# Side-chain preferences of a minibinder against the ATP synthase epsilon chain

Target, the ATP synthase epsilon chain from Hyphomicrobiales: MATFKFELVSPERILFSGEVVSVIVPSIEGEMTVLAGHAPLVATLKTGIVFVQTTGNNGKEFFVNGGLVEINAASTTILAEQGRFLEDVNAAVLDQEILSAETKLTGSQDEDEKKRLHDTLVQLREFKHVFEGRKAA

Starting design, a minibinder of 91 residues: SLLHKVFSAGKNHAYDLEKAAKEGDREKMLNLFNEFIDVMKEAKKEGADKEDVEIIARLVMKVENFLFKQAGFSDEEIEKLKKKVEELLNQ

The predicted pose of the binder on its target:
Amino acid sequence: MATFKFELVSPERILFSGEVVSVIVPSIEGEMTVLAGHAPLVATLKTGIVFVQTTGNNGKEFFVNGGLVEINAASTTILAEQGRFLEDVNAAVLDQEILSAETKLTGSQDEDEKKRLHDTLVQLREFKHVFEGRKAA
Amino acid sequence: SLLHKVFSAGKNHAYDLEKAAKEGDREKMLNLFNEFIDVMKEAKKEGADKEDVEIIARLVMKVENFLFKQAGFSDEEIEKLKKKVEELLNQ
């Protein structure tokens, strides 16, 4: 299978860097599957899950909250405002993400940022509801 | 932290640049690019780690390259911008 370089970067650290077979990203324009040779694009990320398929049928899952993805034929890079391994996500983590976004929204003086944060809050709250509902079941 | 500030500046710059590109405002795109160069220079002056600045600048340049091409800038124009980024990263 053809591979490409994928990097997932957050303010605290690089969460992933390596060769992958595919990445599924939660774009604001819709969920996108990226394979080697994908047409160039830049898109805004929704709050959601990044699914990474490495060689050897190993999958990795990351929670992302806000950011951008840049795609070209040889690489894909995500600049995530917040990011962590999905296995580390729980109600407390999601509450902290919501509080952080609420705090940033209150302090923002940039109308475009305020719109993105408002959309992020809607997405986060919906994600938390679905995530916690599935775990309780 | 200085890494968090550098990352946030790069992310915000990319958002602003995307908006300017969608509006077709080429002069604003160039102004945003130069402003970001100045932000990165200030971060280096304040002691931001060279490798961190390089990683963020490199990732942001990928976004810039795409958006400037999409807005109709020539390869020659884009190469001049890339040289400014390289100069920043070297000194």

The site centred on target strands bearing the nonpolar residues V9, L41, V42, L68 and L79. Around them lay the target's loop prolines P11 and P40 and its charged residues E7, E70, E81, D110, D112 and R116. The binder met this surface with helices 1 and 3.

Every structure and binding outcome described here was computed, not measured. Each mutant was made from, and compared with, the running best, initially the starting design.

## Helix 1 at the target's V9–P11 segment

With F7M introduced in binder helix 1, the predicted affinity for the target fell. The phenylalanine had rested against target V9, S10, P11, L79 and A80, whereas the mutant could not be placed with confidence. Methionine is also nonpolar, so the loss suggested that the flat, rigid ring mattered.

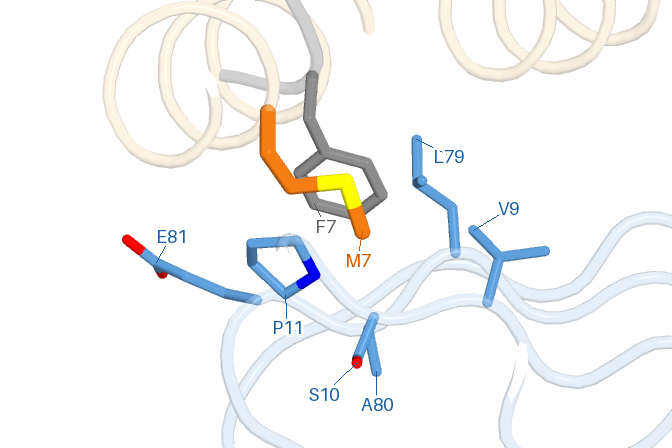
Binder mutation F7M, with the old side chain in gray, the new one in orange and target residues, including V9, P11 and L79, in blue. Only one of the repeated predictions is pictured each time, with dashes for its possible hydrogen bonds; the text follows the consensus of the predictions, so the two can differ.

F7Q yielded a binder predicted to grip the target less firmly than the running best. No reliable binding arrangement emerged, but a polar amide was probably a poor substitute for a ring on this largely nonpolar patch.

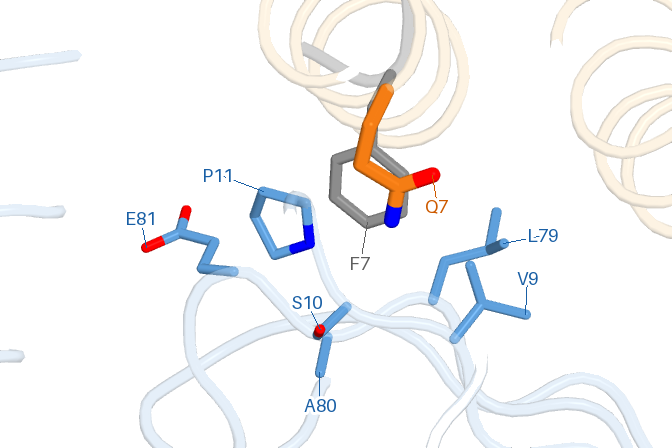
Binder mutation F7Q beside target V9, S10, P11 and L79.

When the binder acquired F7D, the modelled complex was less stable. Its geometry was again uncertain. Aspartate would bring a charge to the surface formed by target V9 and L79, where shedding water is likely to be costly.

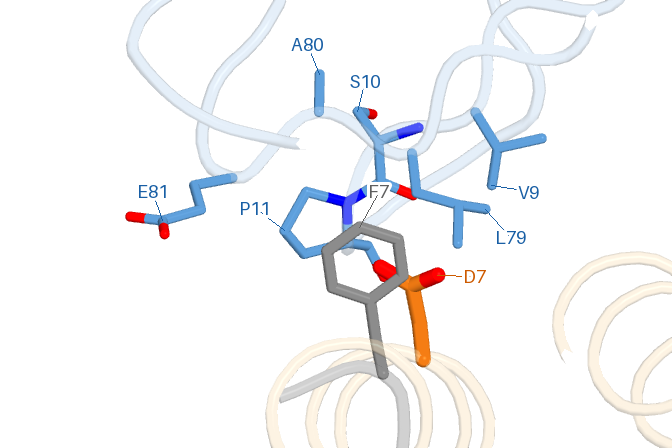
Binder mutation F7D with target V9, P11, L79 and E81.

With F7N in place, the computed affinity dropped, and the model offered no dependable contacts. Asparagine is about the size of aspartate but neutral, so charge alone could not explain the losses at this position. The binder kept F7.

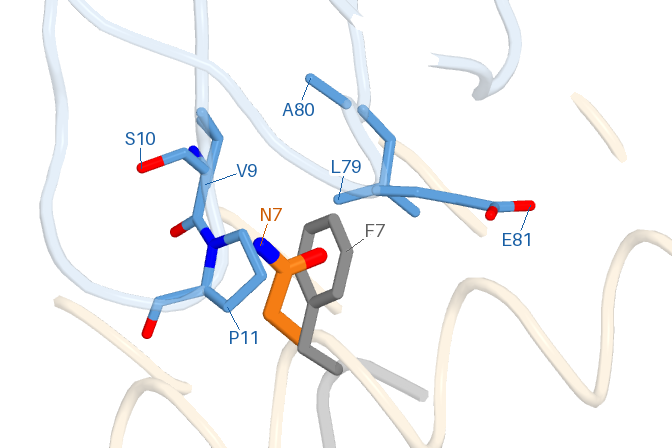
Binder mutation F7N near target V9, P11, L79 and A80.

## Helix 1 around target L68 and E81

E18L gave a binder expected to hold the target more firmly than the running best. Both glutamate and leucine only grazed target V42, T44 and L68, so the contacts did not explain the gain. Removing a charge from the edge of a nonpolar surface may have helped. E18L was carried forward.

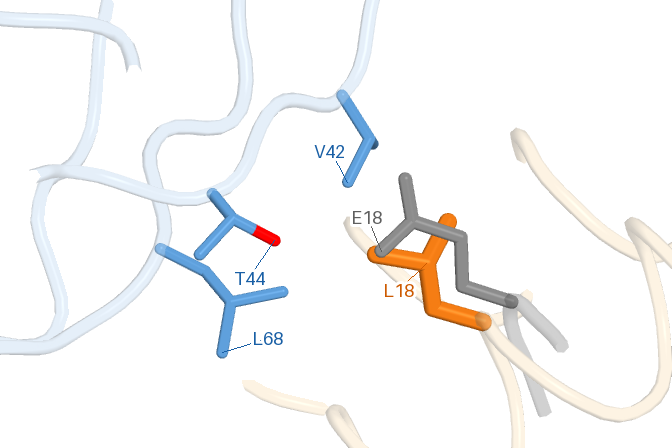
Binder mutation E18L with target V42, T44 and L68.

Once the binder carried Y15W, the complex was predicted to be less stable. The tyrosine had lain against target G67, L68 and R116 and hydrogen-bonded to the G67 backbone. The mutant had no well-defined placement, possibly because the indole was too bulky for that space.

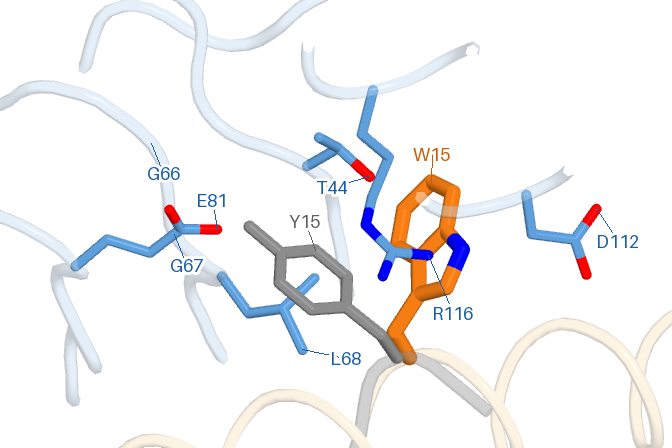
Binder mutation Y15W among target G67, L68, E81 and R116.

With Y15L introduced, the predicted affinity held steady. Leucine lost the hydrogen bond and packing at target G67 but still touched target L68 and R116. Elsewhere, binder S8 gained a hydrogen bond to target E81, and binder D16 a salt bridge to target R116, which may have offset the loss. The running best retained Y15.

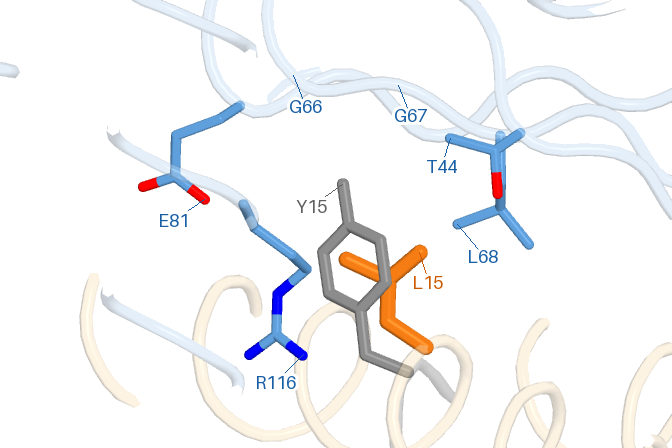
Binder mutation Y15L beside target G67, L68, E81 and R116.

K11I yielded a binder predicted to grip the target far more firmly than the running best. Lysine had lain against target E81 and formed a salt bridge with it. Isoleucine gave up the bridge, stayed in contact with E81 and also reached target L79. Binder Y15 now packed against and hydrogen-bonded to target E81, while binder F7 and V63 lost touch with target A80 and E70, respectively.

Covering target L79 with a compact nonpolar group was apparently worth more than the ion pair, perhaps because the carboxylate found another partner. K11I was carried forward.

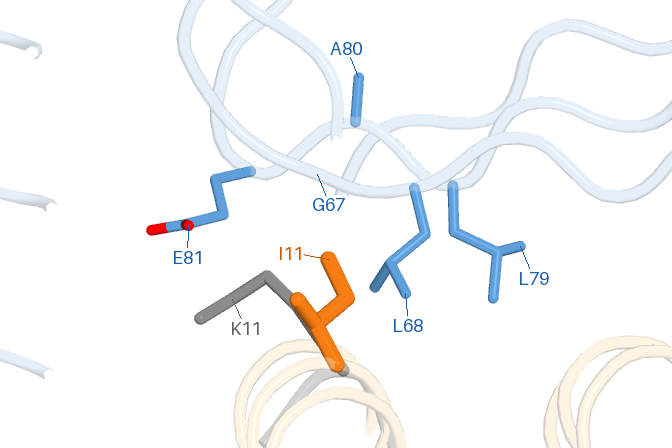
Binder mutation K11I with target L68, L79 and E81.

When the binder acquired S8M, the modelled complex became more stable. Serine had only brushed target P11, whereas methionine lay against target E81. The longer side chain probably extended the packed surface at the rim of the site. S8M joined E18L and K11I in the running best.

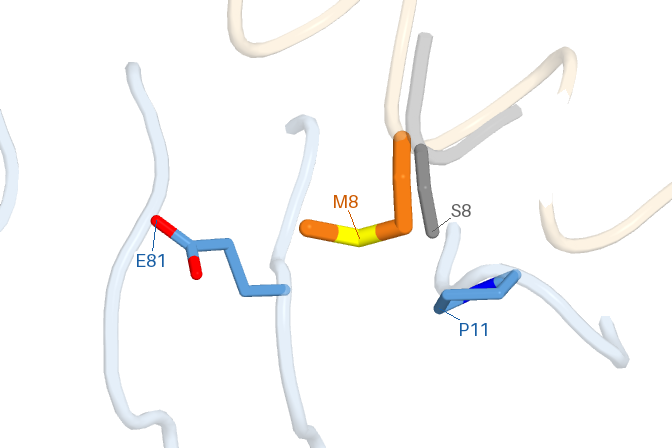
Binder mutation S8M near target P11 and E81.

## Helices 3 and 1 across the target's strands

With F66Y introduced in binder helix 3, the computed affinity was essentially unchanged. Either ring rested on target P40, L41 and V42, and the added hydroxyl made no hydrogen bond to the target. Binder D16 came close to the like charge of target D112, with no evident net cost. The mutation was not kept.

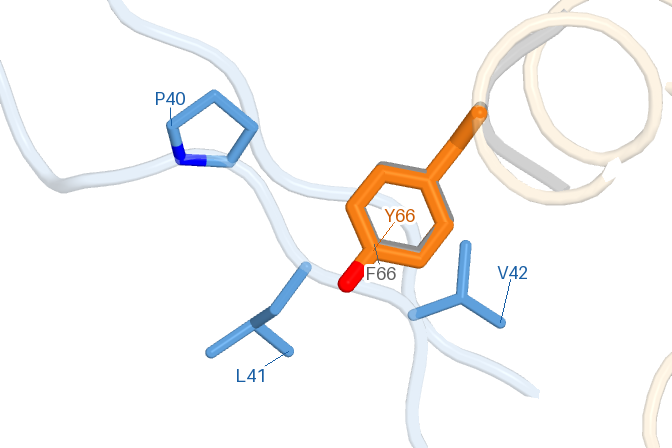
Binder mutation F66Y with target P40, L41 and V42.

F7Q, now made alongside the three retained mutations, gave a binder expected to hold the target far less firmly than the running best. Glutamine still touched target S10 and P11 and hydrogen-bonded to the S10 backbone, but it lost the ring's contacts with target V9 and L79. The new polar bond evidently could not replace that nonpolar packing, nor could added contacts from binder L59 to target T77 and from binder V63 to target E70.

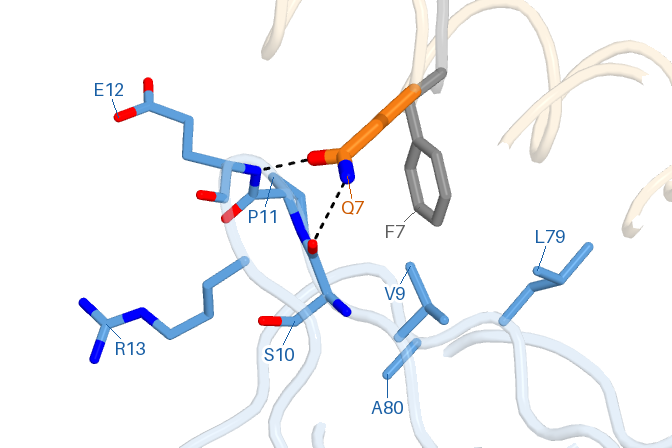
Binder mutation F7Q among target V9, S10, P11, E12 and L79.

Once helix 3 carried K62T, the complex was predicted to be less stable. Lysine had formed a salt bridge with target E7, hydrogen-bonded to target T77 and lain along target E70. Threonine scarcely reached E70, although binder V63 gained contact with it. A short, neutral side chain seemed unable to serve this acidic edge of the site.

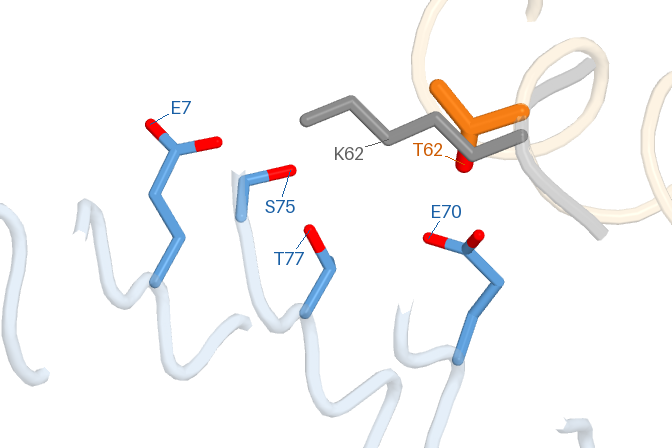
Binder mutation K62T with target E7, E70, S75 and T77.

With I11Y introduced in helix 1, the predicted affinity fell. Tyrosine kept the isoleucine's contacts with target L79 and E81, added target G67 and L68, and hydrogen-bonded to the G67 backbone. Binder F7 and V63 also regained target A80 and E70, respectively. However, binder Y15 lost its hydrogen bond and packing at target G67, and binder A14 lost target L68. The ring appeared to win its contacts at its neighbours' expense.

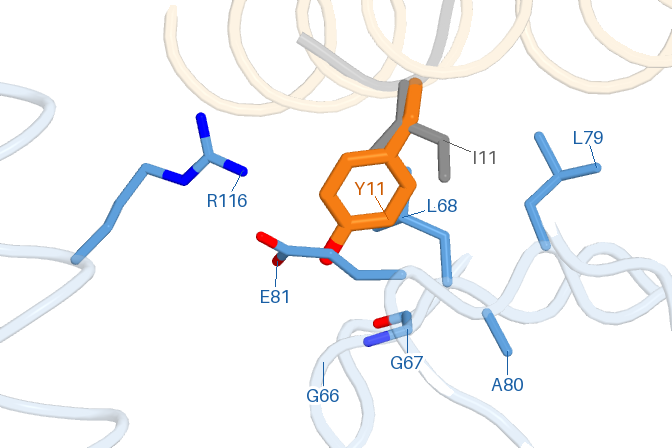
Binder mutation I11Y beside target G67, L68, L79 and E81.

## The target's P40 and P11 loops

F66I yielded a binder predicted to grip the target about as firmly as the running best. Isoleucine preserved the contacts with target P40, L41 and V42 and added target E70. Binder V63 also met target E70, and binder L67 met target V42. An aromatic ring thus seemed dispensable here, but without a gain the binder kept F66.

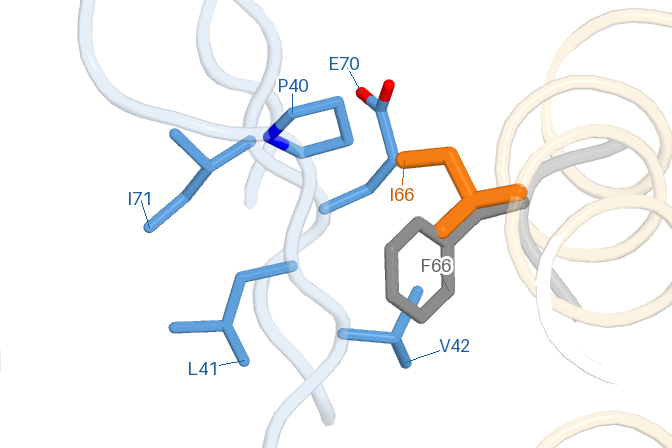
Binder mutation F66I with target P40, L41, V42 and E70.

When helix 1 acquired H4R, the modelled complex was about as stable as before. Both residues leaned on target P11, and the histidine's hydrogen bond to target E12 became a salt bridge. Arginine also approached the positive charge of target K104, so attraction and repulsion may have cancelled. Binder H4 was retained.

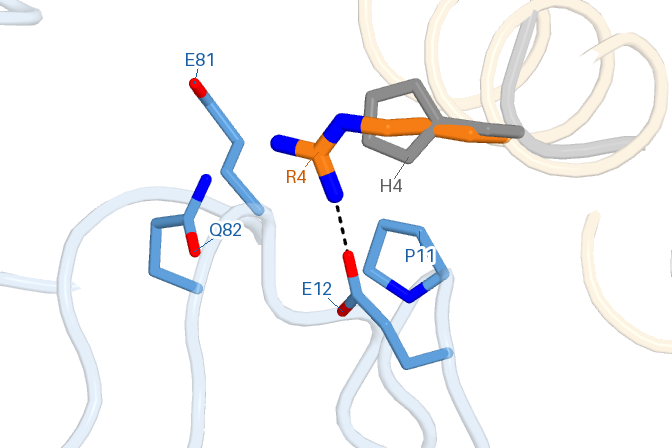
Binder mutation H4R near target P11 and E12.

With F66N in place, the computed affinity held level. Asparagine lost target P40 and L41 but kept V42, packed against and hydrogen-bonded to target E70, and hydrogen-bonded to the backbone of target I71. Binder V63 and L67 again picked up target E70 and V42, respectively. These additions plausibly made up for the missing ring, and the running best was unchanged.

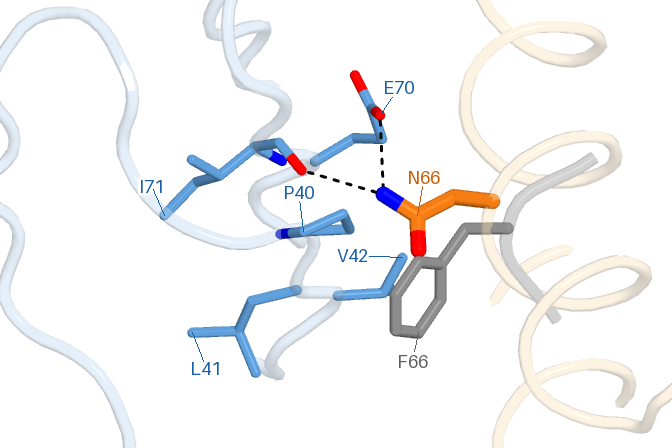
Binder mutation F66N with target P40, V42, E70 and I71.

F7Y gave a binder expected to hold the target about as firmly as the running best. Tyrosine stayed on target V9, S10 and P11, exchanged target L79 for A80, and hydrogen-bonded to the backbones of V9 and A80. It was not adopted, but its tolerance supported the inference that this patch prefers an aromatic ring.

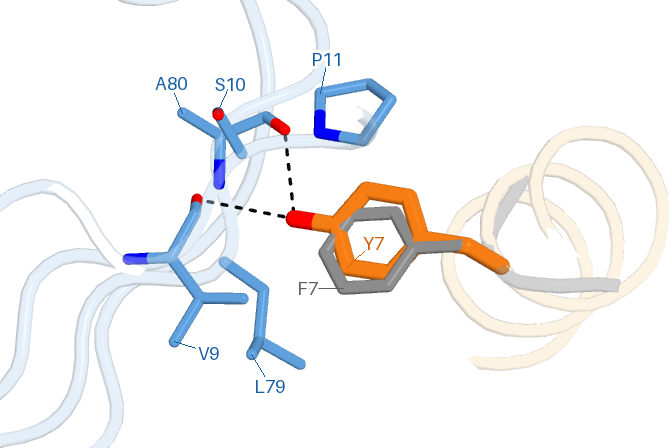
Binder mutation F7Y beside target V9, S10, P11, L79 and A80.

## Helix 1 at the target's G66–L68 segment

Once the binder carried Y15A, the complex was predicted to be far less stable. Tyrosine had packed against target G67, L68, E81 and R116, with hydrogen bonds to the G67 backbone and to E81. Alanine made only marginal contact with L68, and binder K19 lost its packing against target D112. Since leucine had been tolerated in an earlier background, the loss of bulk probably mattered, and not just the loss of hydrogen bonds.

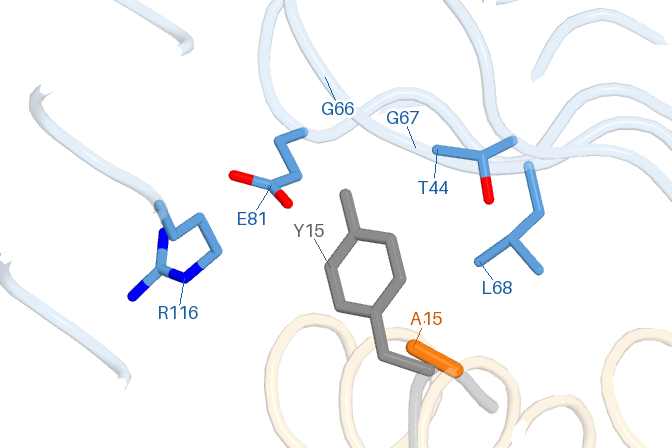
Binder mutation Y15A with target G67, L68, E81 and R116.

With I11W introduced, the predicted affinity fell sharply. Tryptophan kept target L79, lost target E81, reached target G66, L68 and R116, and hydrogen-bonded to the G66 and L79 backbones. Binder F7, Y15 and V63 gained contact with target A80, T44 and E70, respectively. Yet, as with I11Y, binder Y15 lost its hold on target G67 and binder A14 left target L68, suggesting that a large ring here crowded the neighbouring turn of the helix.

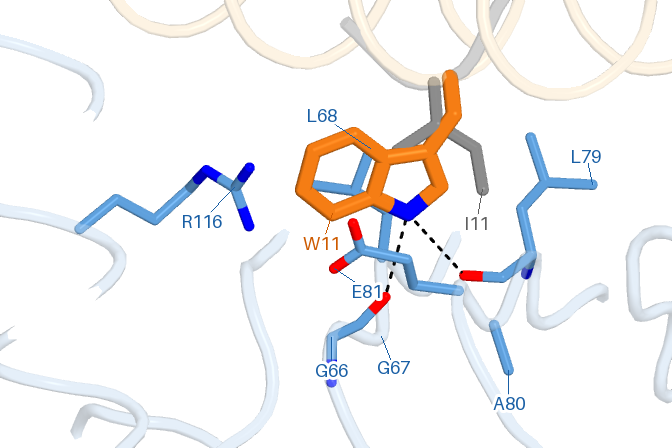
Binder mutation I11W among target G66, G67, L68, L79 and R116.

## The interface as a whole

The best design overall carried S8M, K11I and E18L. It was predicted to bind far more strongly than the starting design, and its interface was modelled with confidence.

Final design: SLLHKVFMAGINHAYDLLKAAKEGDREKMLNLFNEFIDVMKEAKKEGADKEDVEIIARLVMKVENFLFKQAGFSDEEIEKLKKKVEELLNQ

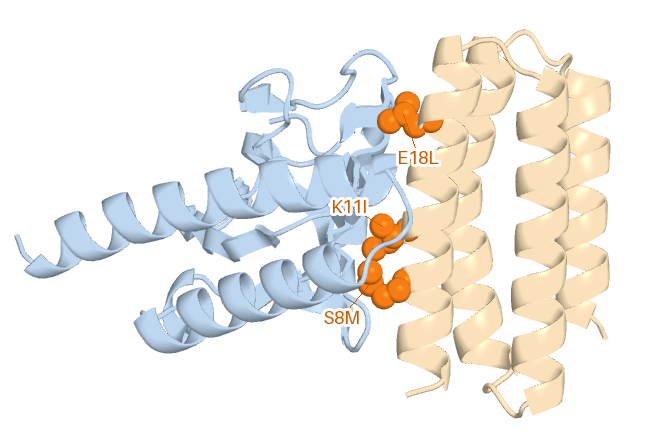
The whole final complex, with the target in pale blue, the binder in pale orange and the side chains that differ from the start as orange spheres.

The predictions favoured an interface carried by binder positions 7, 11 and 15 of helix 1. Position 7 called for phenylalanine or tyrosine against target V9, S10 and P11. Position 11 did best with compact, nonpolar isoleucine on target L79, even at the price of a salt bridge. Position 15 needed enough bulk to cover target L68 and R116, which tyrosine supplied, as did leucine when tested before K11I. At the margins, methionine was preferred to serine at binder position 8, and leucine to glutamate at position 18.

On binder helix 3, the models favoured a long, positive lysine at position 62, within reach of target E7 and T77. Binder position 66 accepted aromatic, aliphatic and amide side chains, and position 4 on helix 1 took histidine or arginine. The predictions argued against methionine and non-aromatic polar or acidic residues at binder position 7, alanine or tryptophan at 15, and threonine at 62. They also disfavoured lysine at 11, as well as large rings there, which added contacts of their own while disrupting those of their neighbours.